# Mutational analysis of a minibinder against YmgB/AriR

The target was the bacterial biofilm development protein YmgB/AriR.

Target sequence: MTAYYETNPDSHFYAYMQDKSVEQSLSTDEKTERKMEAINTLAIWGLENMEFTPDEQNYLIYAFINDLDSDVVLNKLLENRESQ

Starting binder sequence: SKIKVIKRILEVLGFFLNSGLVEIKDKDKKKAAKKAVKEAKKIIKKIEKLAKDDNAEEAAKKVEKLLEFLKKNGFEKQFEYDIDKLRDALEAAQ

In silico complex, binder last:
């Protein structure tokens, strides 16, 4: 799979995106659909001045593809914002 | 299927509404917004249940309630096209 997410070792989210134990056993078709929905939503939010960094966008796409708990995702975003 | 399309739109709304809370820096405003997102998620669950029960007319009424909620809380523009897609999917189901 040509990954939409980056493997940037300097990203705050890098370790979270390497943990295979949290990944859902969704089909390739389902993951592709979820990926496109996340990309489209983030693109629209960028037009509405929602300011996610590229690293945050990459993590949000990863998280939505794998159906991660939105409260867990929010906490990771907040941790990143506090470390900045 | 129409139910799969409806479910996917509702999942996007719930997930990204919660993620948007990161943009709120004021602690009191964030707490109020978190409560508001929790209430929006309840409306989203009701819409999904109504659509699954083949009650598209009542689901569509709840979508309008969700839109008014999003407008009140400043999320209308971020989700305008998702709401329009949801309306279209529910109208086609009627």
């Amino acid at each position: 799979m040509t990954a939409y997410y980056e493997t940037n070792p300097d990203s705050h989210f890098y370790a979270y995106m390497q943990d295979k134990s949290v990944e859902q056993s969704l089909s390739t078709d389902e993951k592709t659909e979820r990926k496109m929905e996340a990309i489209n939503t983030l693109a629209i939010w960028g037009l509405e001045n929602m300011e996610f960094t590229p690293d945050e966008q990459n993590y949000l796409i990863y998280a939505f593809i794998n159906d991660l708990d939105s409260d867990v995702v929010l906490n990771k975003l907040l941790e990143n914002r506090e470390s900045q | 299927s129409k139910i799969k399309v409806i479910k996917r739109i509702l999942e996007v709304l719930g997930f990204f509404l919660n993620s948007g809370l990161v943009e709120i820096k004021d602690k009191d405003k964030k707490k109020a917004a978190k409560k508001a997102v929790k209430e929006a998620k309840k409306i989203i669950k009701k819409i999904e249940k109504l659509a699954k029960d083949d009650n598209a007319e009542e689901a569509a009424k709840k979508v309008e309630k969700l839109l008014e909620f999003l407008k009140k809380n400043g999320f209308e523009k971020q989700f305008e096209y998702d709401i329009d897609k949801l309306r279209d999917a529910l109208e086609a189901a009627q």

All structures and binding outcomes below came from computational prediction, and none was measured.

## Design 1: Glu11→Asp and Tyr81→Leu

In the starting binder, Glu11 on helix 1 formed a salt bridge with target Arg34 and packed against target Phe64, while Tyr81 on helix 4 touched target Ile44. Introducing Glu11→Asp and Tyr81→Leu sharply decreased predicted affinity. No reliable pose emerged. Both replacements were shorter and may have fallen short of their partners. The starting binder remained the parent, the best design so far.

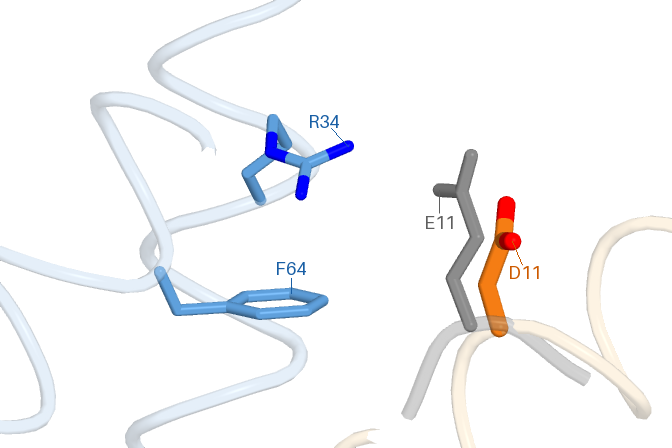
Glu11→Asp near target Arg34 and Phe64, overlaid on the parent's pose, with the old side chain gray, the new one orange and target residues blue. These views use one predicted model apiece and draw its polar contacts as dashes; some don't hold up in repeat predictions, and the text doesn't count them.

## Design 2: Phe16→Met

Binder Phe16, on helix 1, lay against target Ala38, Thr41, Leu42, Trp45 and Phe64. The Phe16→Met variant was expected to bind far more weakly than the parent and was discarded. It could not be placed with confidence. Methionine is hydrophobic but flexible, and probably could not substitute for a rigid, flat ring in this pocket.

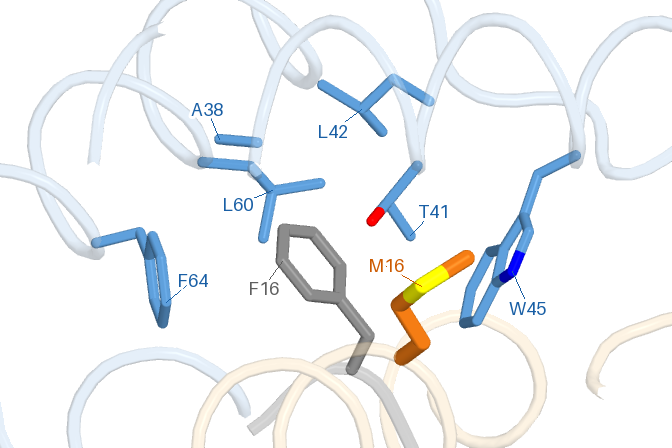
Phe16→Met, overlaid on the parent's pose, among target Ala38, Thr41, Leu42, Trp45 and Phe64.

## Design 3: Ser19→Ile and Glu23→Tyr

Further along helix 1, Ser19 only grazed target Phe52, Leu60, Val73, Leu74 and Leu77. Binder Glu23 touched target Met50 and paired with target Arg81. Given Ser19→Ile and Glu23→Tyr, predicted binding rose, and this design became the parent.

Ile19 packed against the whole hydrophobic patch that serine had skimmed. Tyr23 rested on target Met50 and Phe52 and hydrogen-bonded to target Arg81 and the Glu51 backbone. Better burial of nonpolar surface was a likely cause, although neither mutation could be credited alone.

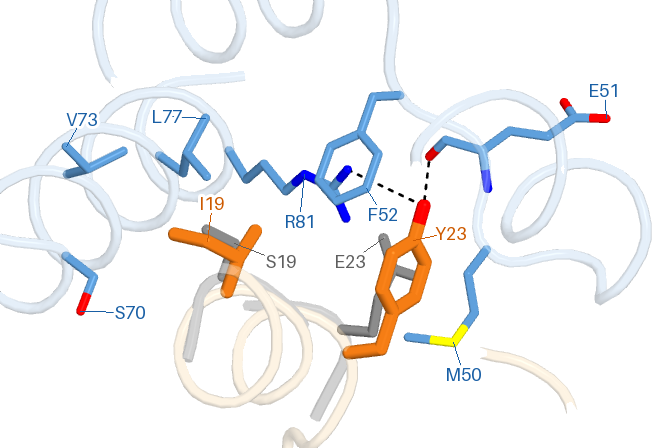
Ser19→Ile and Glu23→Tyr with target Met50, Glu51, Phe52, Val73, Leu77 and Arg81.

## Design 4: Ile19→Asn and Gly20→Ile

Binder Ile19 occupied that hydrophobic patch, and its neighbor Gly20 brushed target Trp45 and Met50. With Ile19→Asn and Gly20→Ile under evaluation, the model gave a looser binder than the parent, and neither was kept. Ile20 packed against target Trp45 and Met50, but Asn19 made only glancing contact. A polar amide in a nonpolar site may have cost more than the added packing returned.

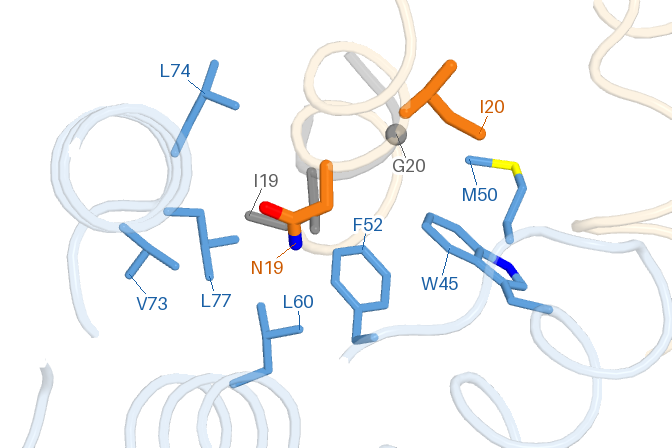
Ile19→Asn and Gly20→Ile with target Trp45, Met50, Phe52, Leu60 and Val73.

## Design 5: Phe15→Ile and Tyr23→Gly

Binder Phe15, on helix 1, contacted target Leu60, Ala63, Phe64, Ser70 and Val73, while Tyr23 covered target Met50 and Phe52. After Phe15→Ile and Tyr23→Gly, the binder was predicted to hold the target much more loosely, and the parent stood. No dependable pose was found. Losing both rings presumably removed substantial packing, and glycine may also have destabilized the helix.

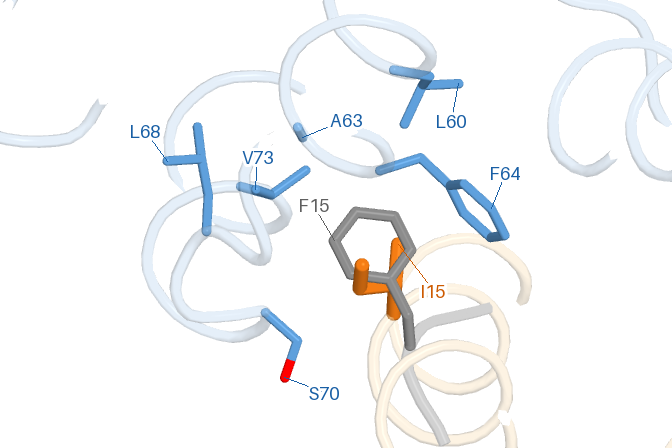
Phe15→Ile with target Leu60, Ala63, Phe64, Ser70 and Val73.

## Design 6: Phe16→Leu and Lys85→Met

Binder Phe16 touched target Ala38, Thr41, Trp45 and Phe64, and Lys85 on helix 4 formed a salt bridge with target Glu37. Introducing Phe16→Leu and Lys85→Met decreased computed affinity, so both were dropped. Leu16 no longer reached target Ala38, and Met85 had no stable partner. Binder Glu11 also lost its contacts. As with methionine, an aliphatic residue 16 seemed to fill the pocket poorly, though the second mutation may have contributed.

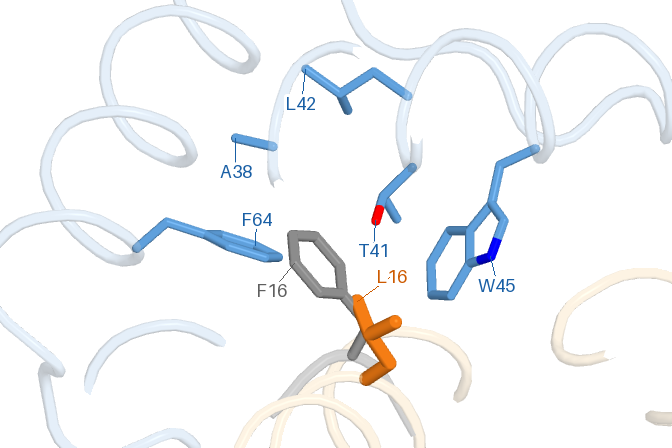
Phe16→Leu with target Ala38, Thr41, Leu42, Trp45 and Phe64.

## Design 7: Glu11→Arg

Binder Glu11 paired with target Arg34 and leaned on target Phe64. The Glu11→Arg variant was expected to bind more strongly and replaced the parent. Arg11 formed a salt bridge with target Asp67, hydrogen-bonded to the target Phe64 backbone, and packed against both residues and target Arg34. Its reach and guanidinium group apparently outweighed the like charge of Arg34 and the loss of binder Lys85's salt bridge.

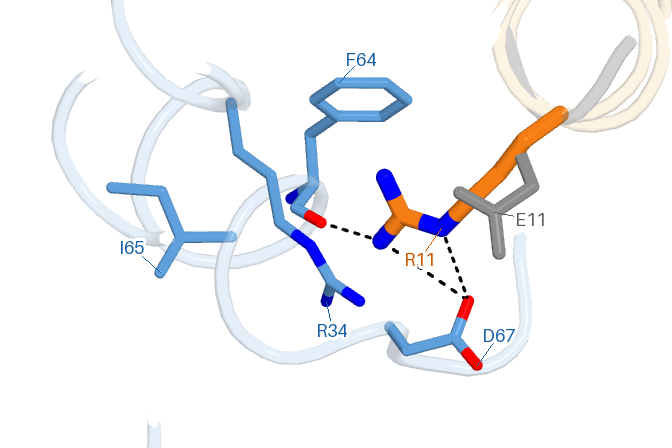
Glu11→Arg with target Arg34, Phe64, Ile65 and Asp67.

## Design 8: Arg11→Lys and Tyr23→Lys

Binder Arg11 engaged target Arg34, Phe64 and Asp67, while Tyr23 engaged target Met50, Glu51, Phe52 and Arg81. With Arg11→Lys and Tyr23→Lys, modelled binding dropped, and the parent was retained. Lys11 preserved the salt bridge but not the backbone hydrogen bond. Lys23 packed only on target Met50 and sat near the like charge of target Arg81. Either change could have been responsible.

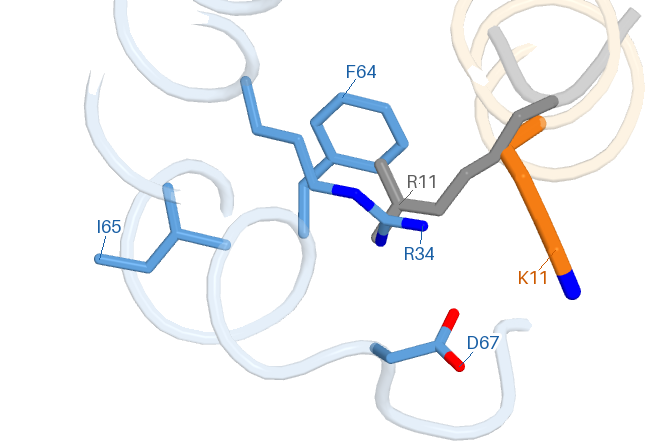
Arg11→Lys with target Arg34, Phe64, Ile65 and Asp67.

## Design 9: Arg11→Tyr and Phe75→Asn

Binder Arg11 linked target Asp67 and the Phe64 backbone, whereas Phe75 on helix 4 had no persistent target contact. The combination of Arg11→Tyr and Phe75→Asn yielded a far looser binder in the prediction and was set aside.

The pose moved. Tyr11 packed on target Phe64 and Asp67 and hydrogen-bonded to the backbone of target Ala63 and Leu68, while Asn75 remained uninvolved. The missing salt bridge may have mattered, as may a disturbance of the binder's own packing around residue 75.

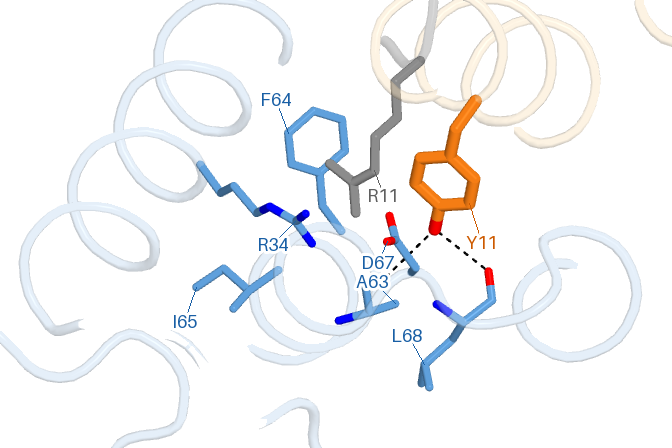
Arg11→Tyr with target Arg34, Ala63, Phe64, Asp67 and Leu68.

## Design 10: Tyr23→Lys

Binder Tyr23 packed on target Met50 and Phe52 and hydrogen-bonded to target Glu51 and Arg81. After Tyr23→Lys alone, the binder was predicted to hold on about as tightly as the parent, which stayed in place. Lys23 kept only the contact with target Met50. Tyrosine's other interactions therefore seemed dispensable, pointing to Arg11→Lys as the likelier liability in design 8.

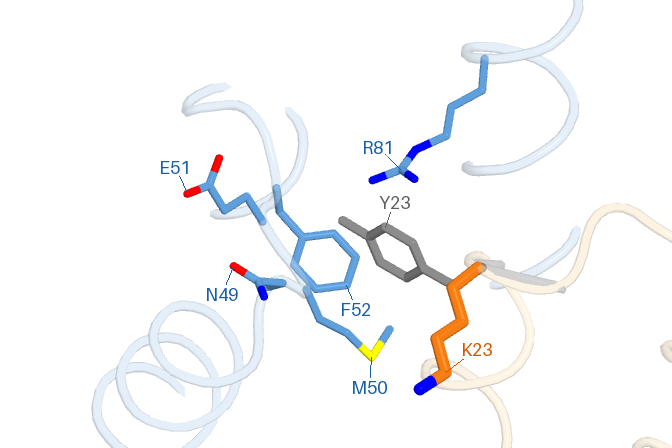
Tyr23→Lys with target Met50, Glu51, Phe52 and Arg81.

## Design 11: Arg11→Asn and Phe15→Arg

Binder Arg11 paired with target Asp67, and Phe15, a turn away, sat among target Leu60, Ala63, Phe64, Ser70 and Val73. Introducing Arg11→Asn and Phe15→Arg greatly decreased predicted affinity, and neither was carried forward. The model gave no credible pose. Asparagine could not form the salt bridge, and arginine probably brought a charge into a largely nonpolar pocket.

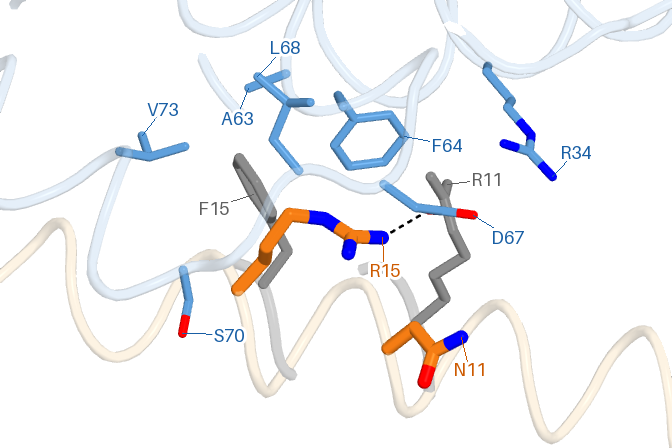
Arg11→Asn and Phe15→Arg with target Arg34, Ala63, Phe64, Asp67 and Val73.

## Design 12: Arg11→Tyr and Gln78→Asp

Binder Arg11 contacted target Arg34, Phe64 and Asp67, while Gln78 on helix 4 packed on target Trp45 and Met50. The Arg11→Tyr, Gln78→Asp variant was expected to bind much more weakly than the parent and was rejected.

The binder settled differently, with Tyr11 against target Trp45, Asn49, Glu51 and Phe52, and a backbone hydrogen bond joining Asp78 to target Ser70. Both designs containing Tyr11 had shifted, suggesting that tyrosine there did not support the parent's orientation.

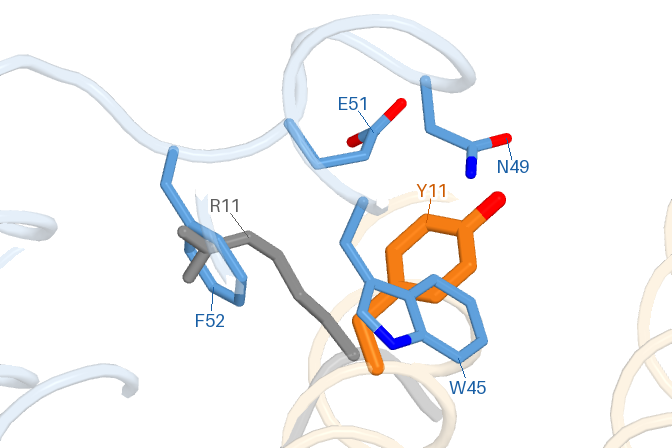
Arg11→Tyr with target Trp45, Asn49, Glu51 and Phe52, the parent overlaid on the new pose.

## Design 13: Val12→Tyr

Binder Val12, on helix 1, packed against target Glu37 and Phe64. Given Val12→Tyr, predicted binding fell steeply, so valine was retained. Tyr12 packed on target Thr41 and Phe64 and hydrogen-bonded to Thr41. These contacts did not explain the loss, though the ring may have been too bulky for a site that suited valine.

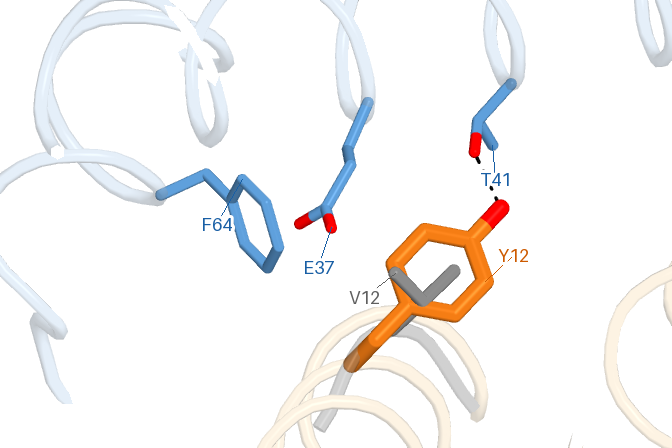
Val12→Tyr with target Glu37, Thr41 and Phe64.

## Design 14: Ile19→Val and Gln78→Asn

Binder Ile19 touched target Phe52, Leu60, Val73 and Leu77, and Gln78 touched target Trp45 and Met50. Evaluated together, Ile19→Val and Gln78→Asn gave about as tight a modelled binder as the parent, which was not replaced. Val19 still packed on target Phe52 and Leu60, and Asn78 on target Trp45. Slight shortening appeared tolerable, perhaps helped by new contacts such as binder Phe75 against target Trp45.

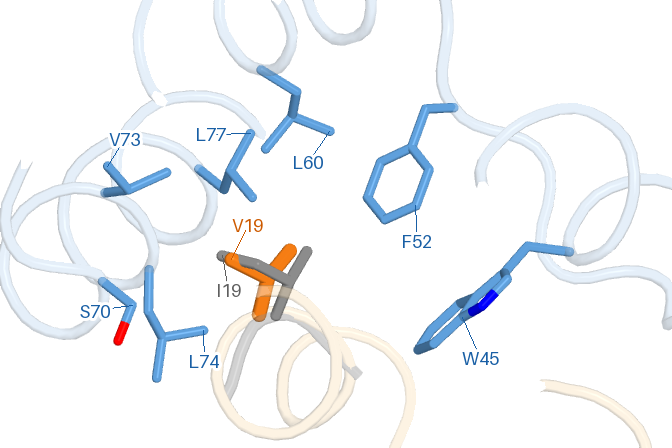
Ile19→Val with target Phe52, Leu60, Val73 and Leu77.

## Design 15: Asn18→Arg and Ile19→Tyr

Binder Asn18, on helix 1, hydrogen-bonded to target Ser70 and Asp71, beside Ile19 in the hydrophobic patch. After Asn18→Arg and Ile19→Tyr, the binder was predicted to hold the target more loosely, and both mutations were dropped.

Arg18 formed a salt bridge with target Asp71, and Tyr19 spread across the patch to target Trp45 and Ser70. However, binder Phe15 lost target Val73, and Phe16 lost target Trp45. The larger side chains may have unseated these neighboring rings.

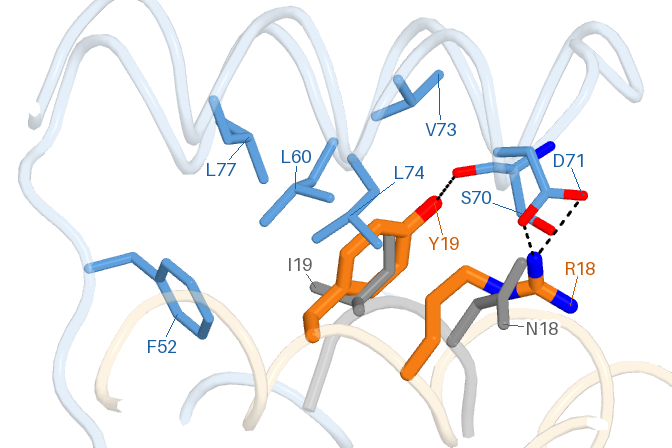
Asn18→Arg and Ile19→Tyr with target Phe52, Leu60, Ser70, Asp71, Val73 and Leu74.

## Design 16: Lys4→Tyr and Asn18→Val

In the parent, Lys4 near the start of helix 1 had no lasting target contact, and Asn18 hydrogen-bonded to target Ser70 and Asp71. Introducing Lys4→Tyr and Asn18→Val increased predicted affinity, making this the new parent. Tyr4 hydrogen-bonded to target Glu33, while Val18 packed against target Ser70, Asp71 and Leu74. The new hydrogen bond, the compact nonpolar packing, or both could have accounted for the gain.

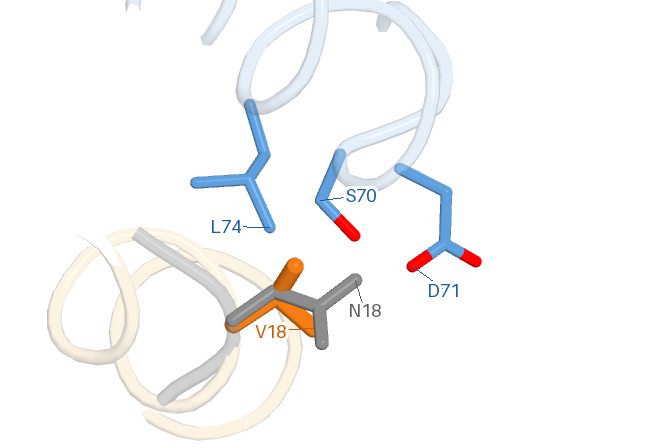
Asn18→Val with target Ser70, Asp71 and Leu74.

## Design 17: Arg11→Phe

Binder Arg11 packed on target Arg34 and Phe64, with its bonds to target Asp67 and the Phe64 backbone intact. The Arg11→Phe variant was expected to bind more weakly and was not adopted. Phe11 packed on target Phe64 and Asp67 without either polar interaction, and binder Arg8 lost its salt bridges to target Glu30 and Glu33. Packing alone seemed insufficient at this charged site.

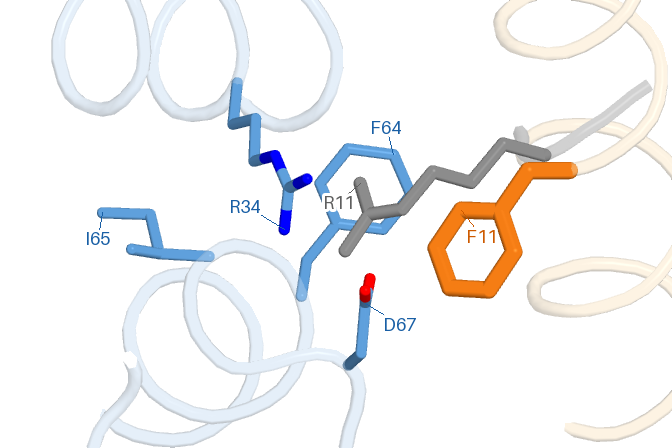
Arg11→Phe with target Arg34, Phe64, Ile65 and Asp67.

## Design 18: Phe15→Ile and Ile19→Val

Binder Phe15 and Ile19 shared target Leu60 and Val73, with Phe15 also touching target Ala63, Phe64 and Ser70, and Ile19 target Phe52 and Leu77. Given Phe15→Ile and Ile19→Val, computed binding dropped sharply, and the parent was kept. Ile15 touched only target Ser70, and Val19 only target Phe52. Since Val19 had been tolerated in design 14, losing the ring was the likelier cause, perhaps compounded by shrinking both neighbors together.

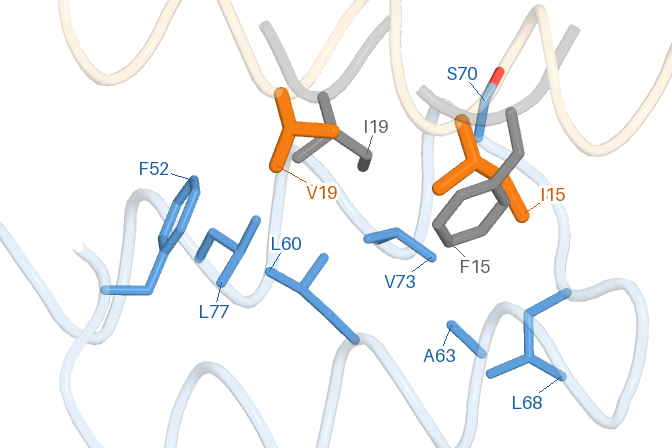
Phe15→Ile and Ile19→Val with target Phe52, Leu60, Ala63, Ser70, Val73 and Leu77.

## Final design

Design 16 was the best overall, carrying Lys4→Tyr, Glu11→Arg, Asn18→Val, Ser19→Ile and Glu23→Tyr. Its interface was modelled with confidence, and it was predicted to bind far better than the starting binder.

Final binder sequence: SKIYVIKRILRVLGFFLVIGLVYIKDKDKKKAAKKAVKEAKKIIKKIEKLAKDDNAEEAAKKVEKLLEFLKKNGFEKQFEYDIDKLRDALEAAQ

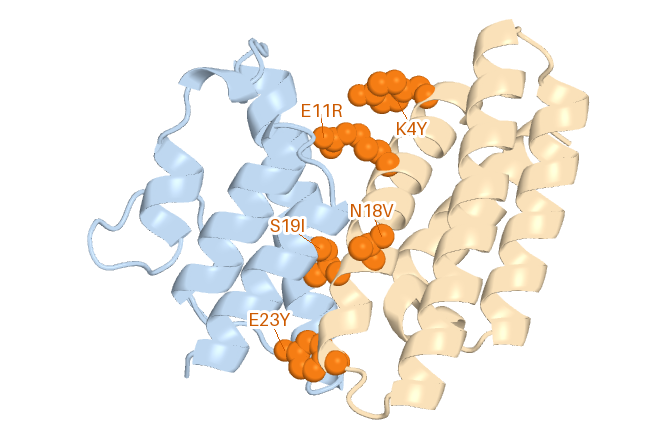
The final complex, with the target pale blue, the binder pale orange and side chains differing from the start as orange spheres.

## What the target wants from a binder

The predictions favored a hydrophobic face on binder helix 1, centered on Phe15 and Phe16 and covering the target surface around Trp45, Leu60, Phe64 and Val73. Every design that replaced either ring fared worse, although only Phe16 was mutated alone. Around the rings, compact nonpolar residues were preferred: valine at 12, isoleucine or valine at 19, and valine at 18, whose apparent benefit was not separated from that of Tyr4.

At the charged end, the predictions favored arginine at binder position 11, reaching target Asp67 and the Phe64 backbone. Binder Arg8 paired with target Glu30, Glu33 and Glu37 but was never varied. Position 23 accepted tyrosine or lysine, and helix 4 added contacts with target Ile44, Trp45, Glu48 and Met50.

The results argued against a bulky residue at binder position 12, aromatic or shorter substitutes for Arg11 and, less directly, polar or oversized residues at 19. Additional contacts did not reliably improve predicted binding, particularly when they came at the expense of the two phenylalanines.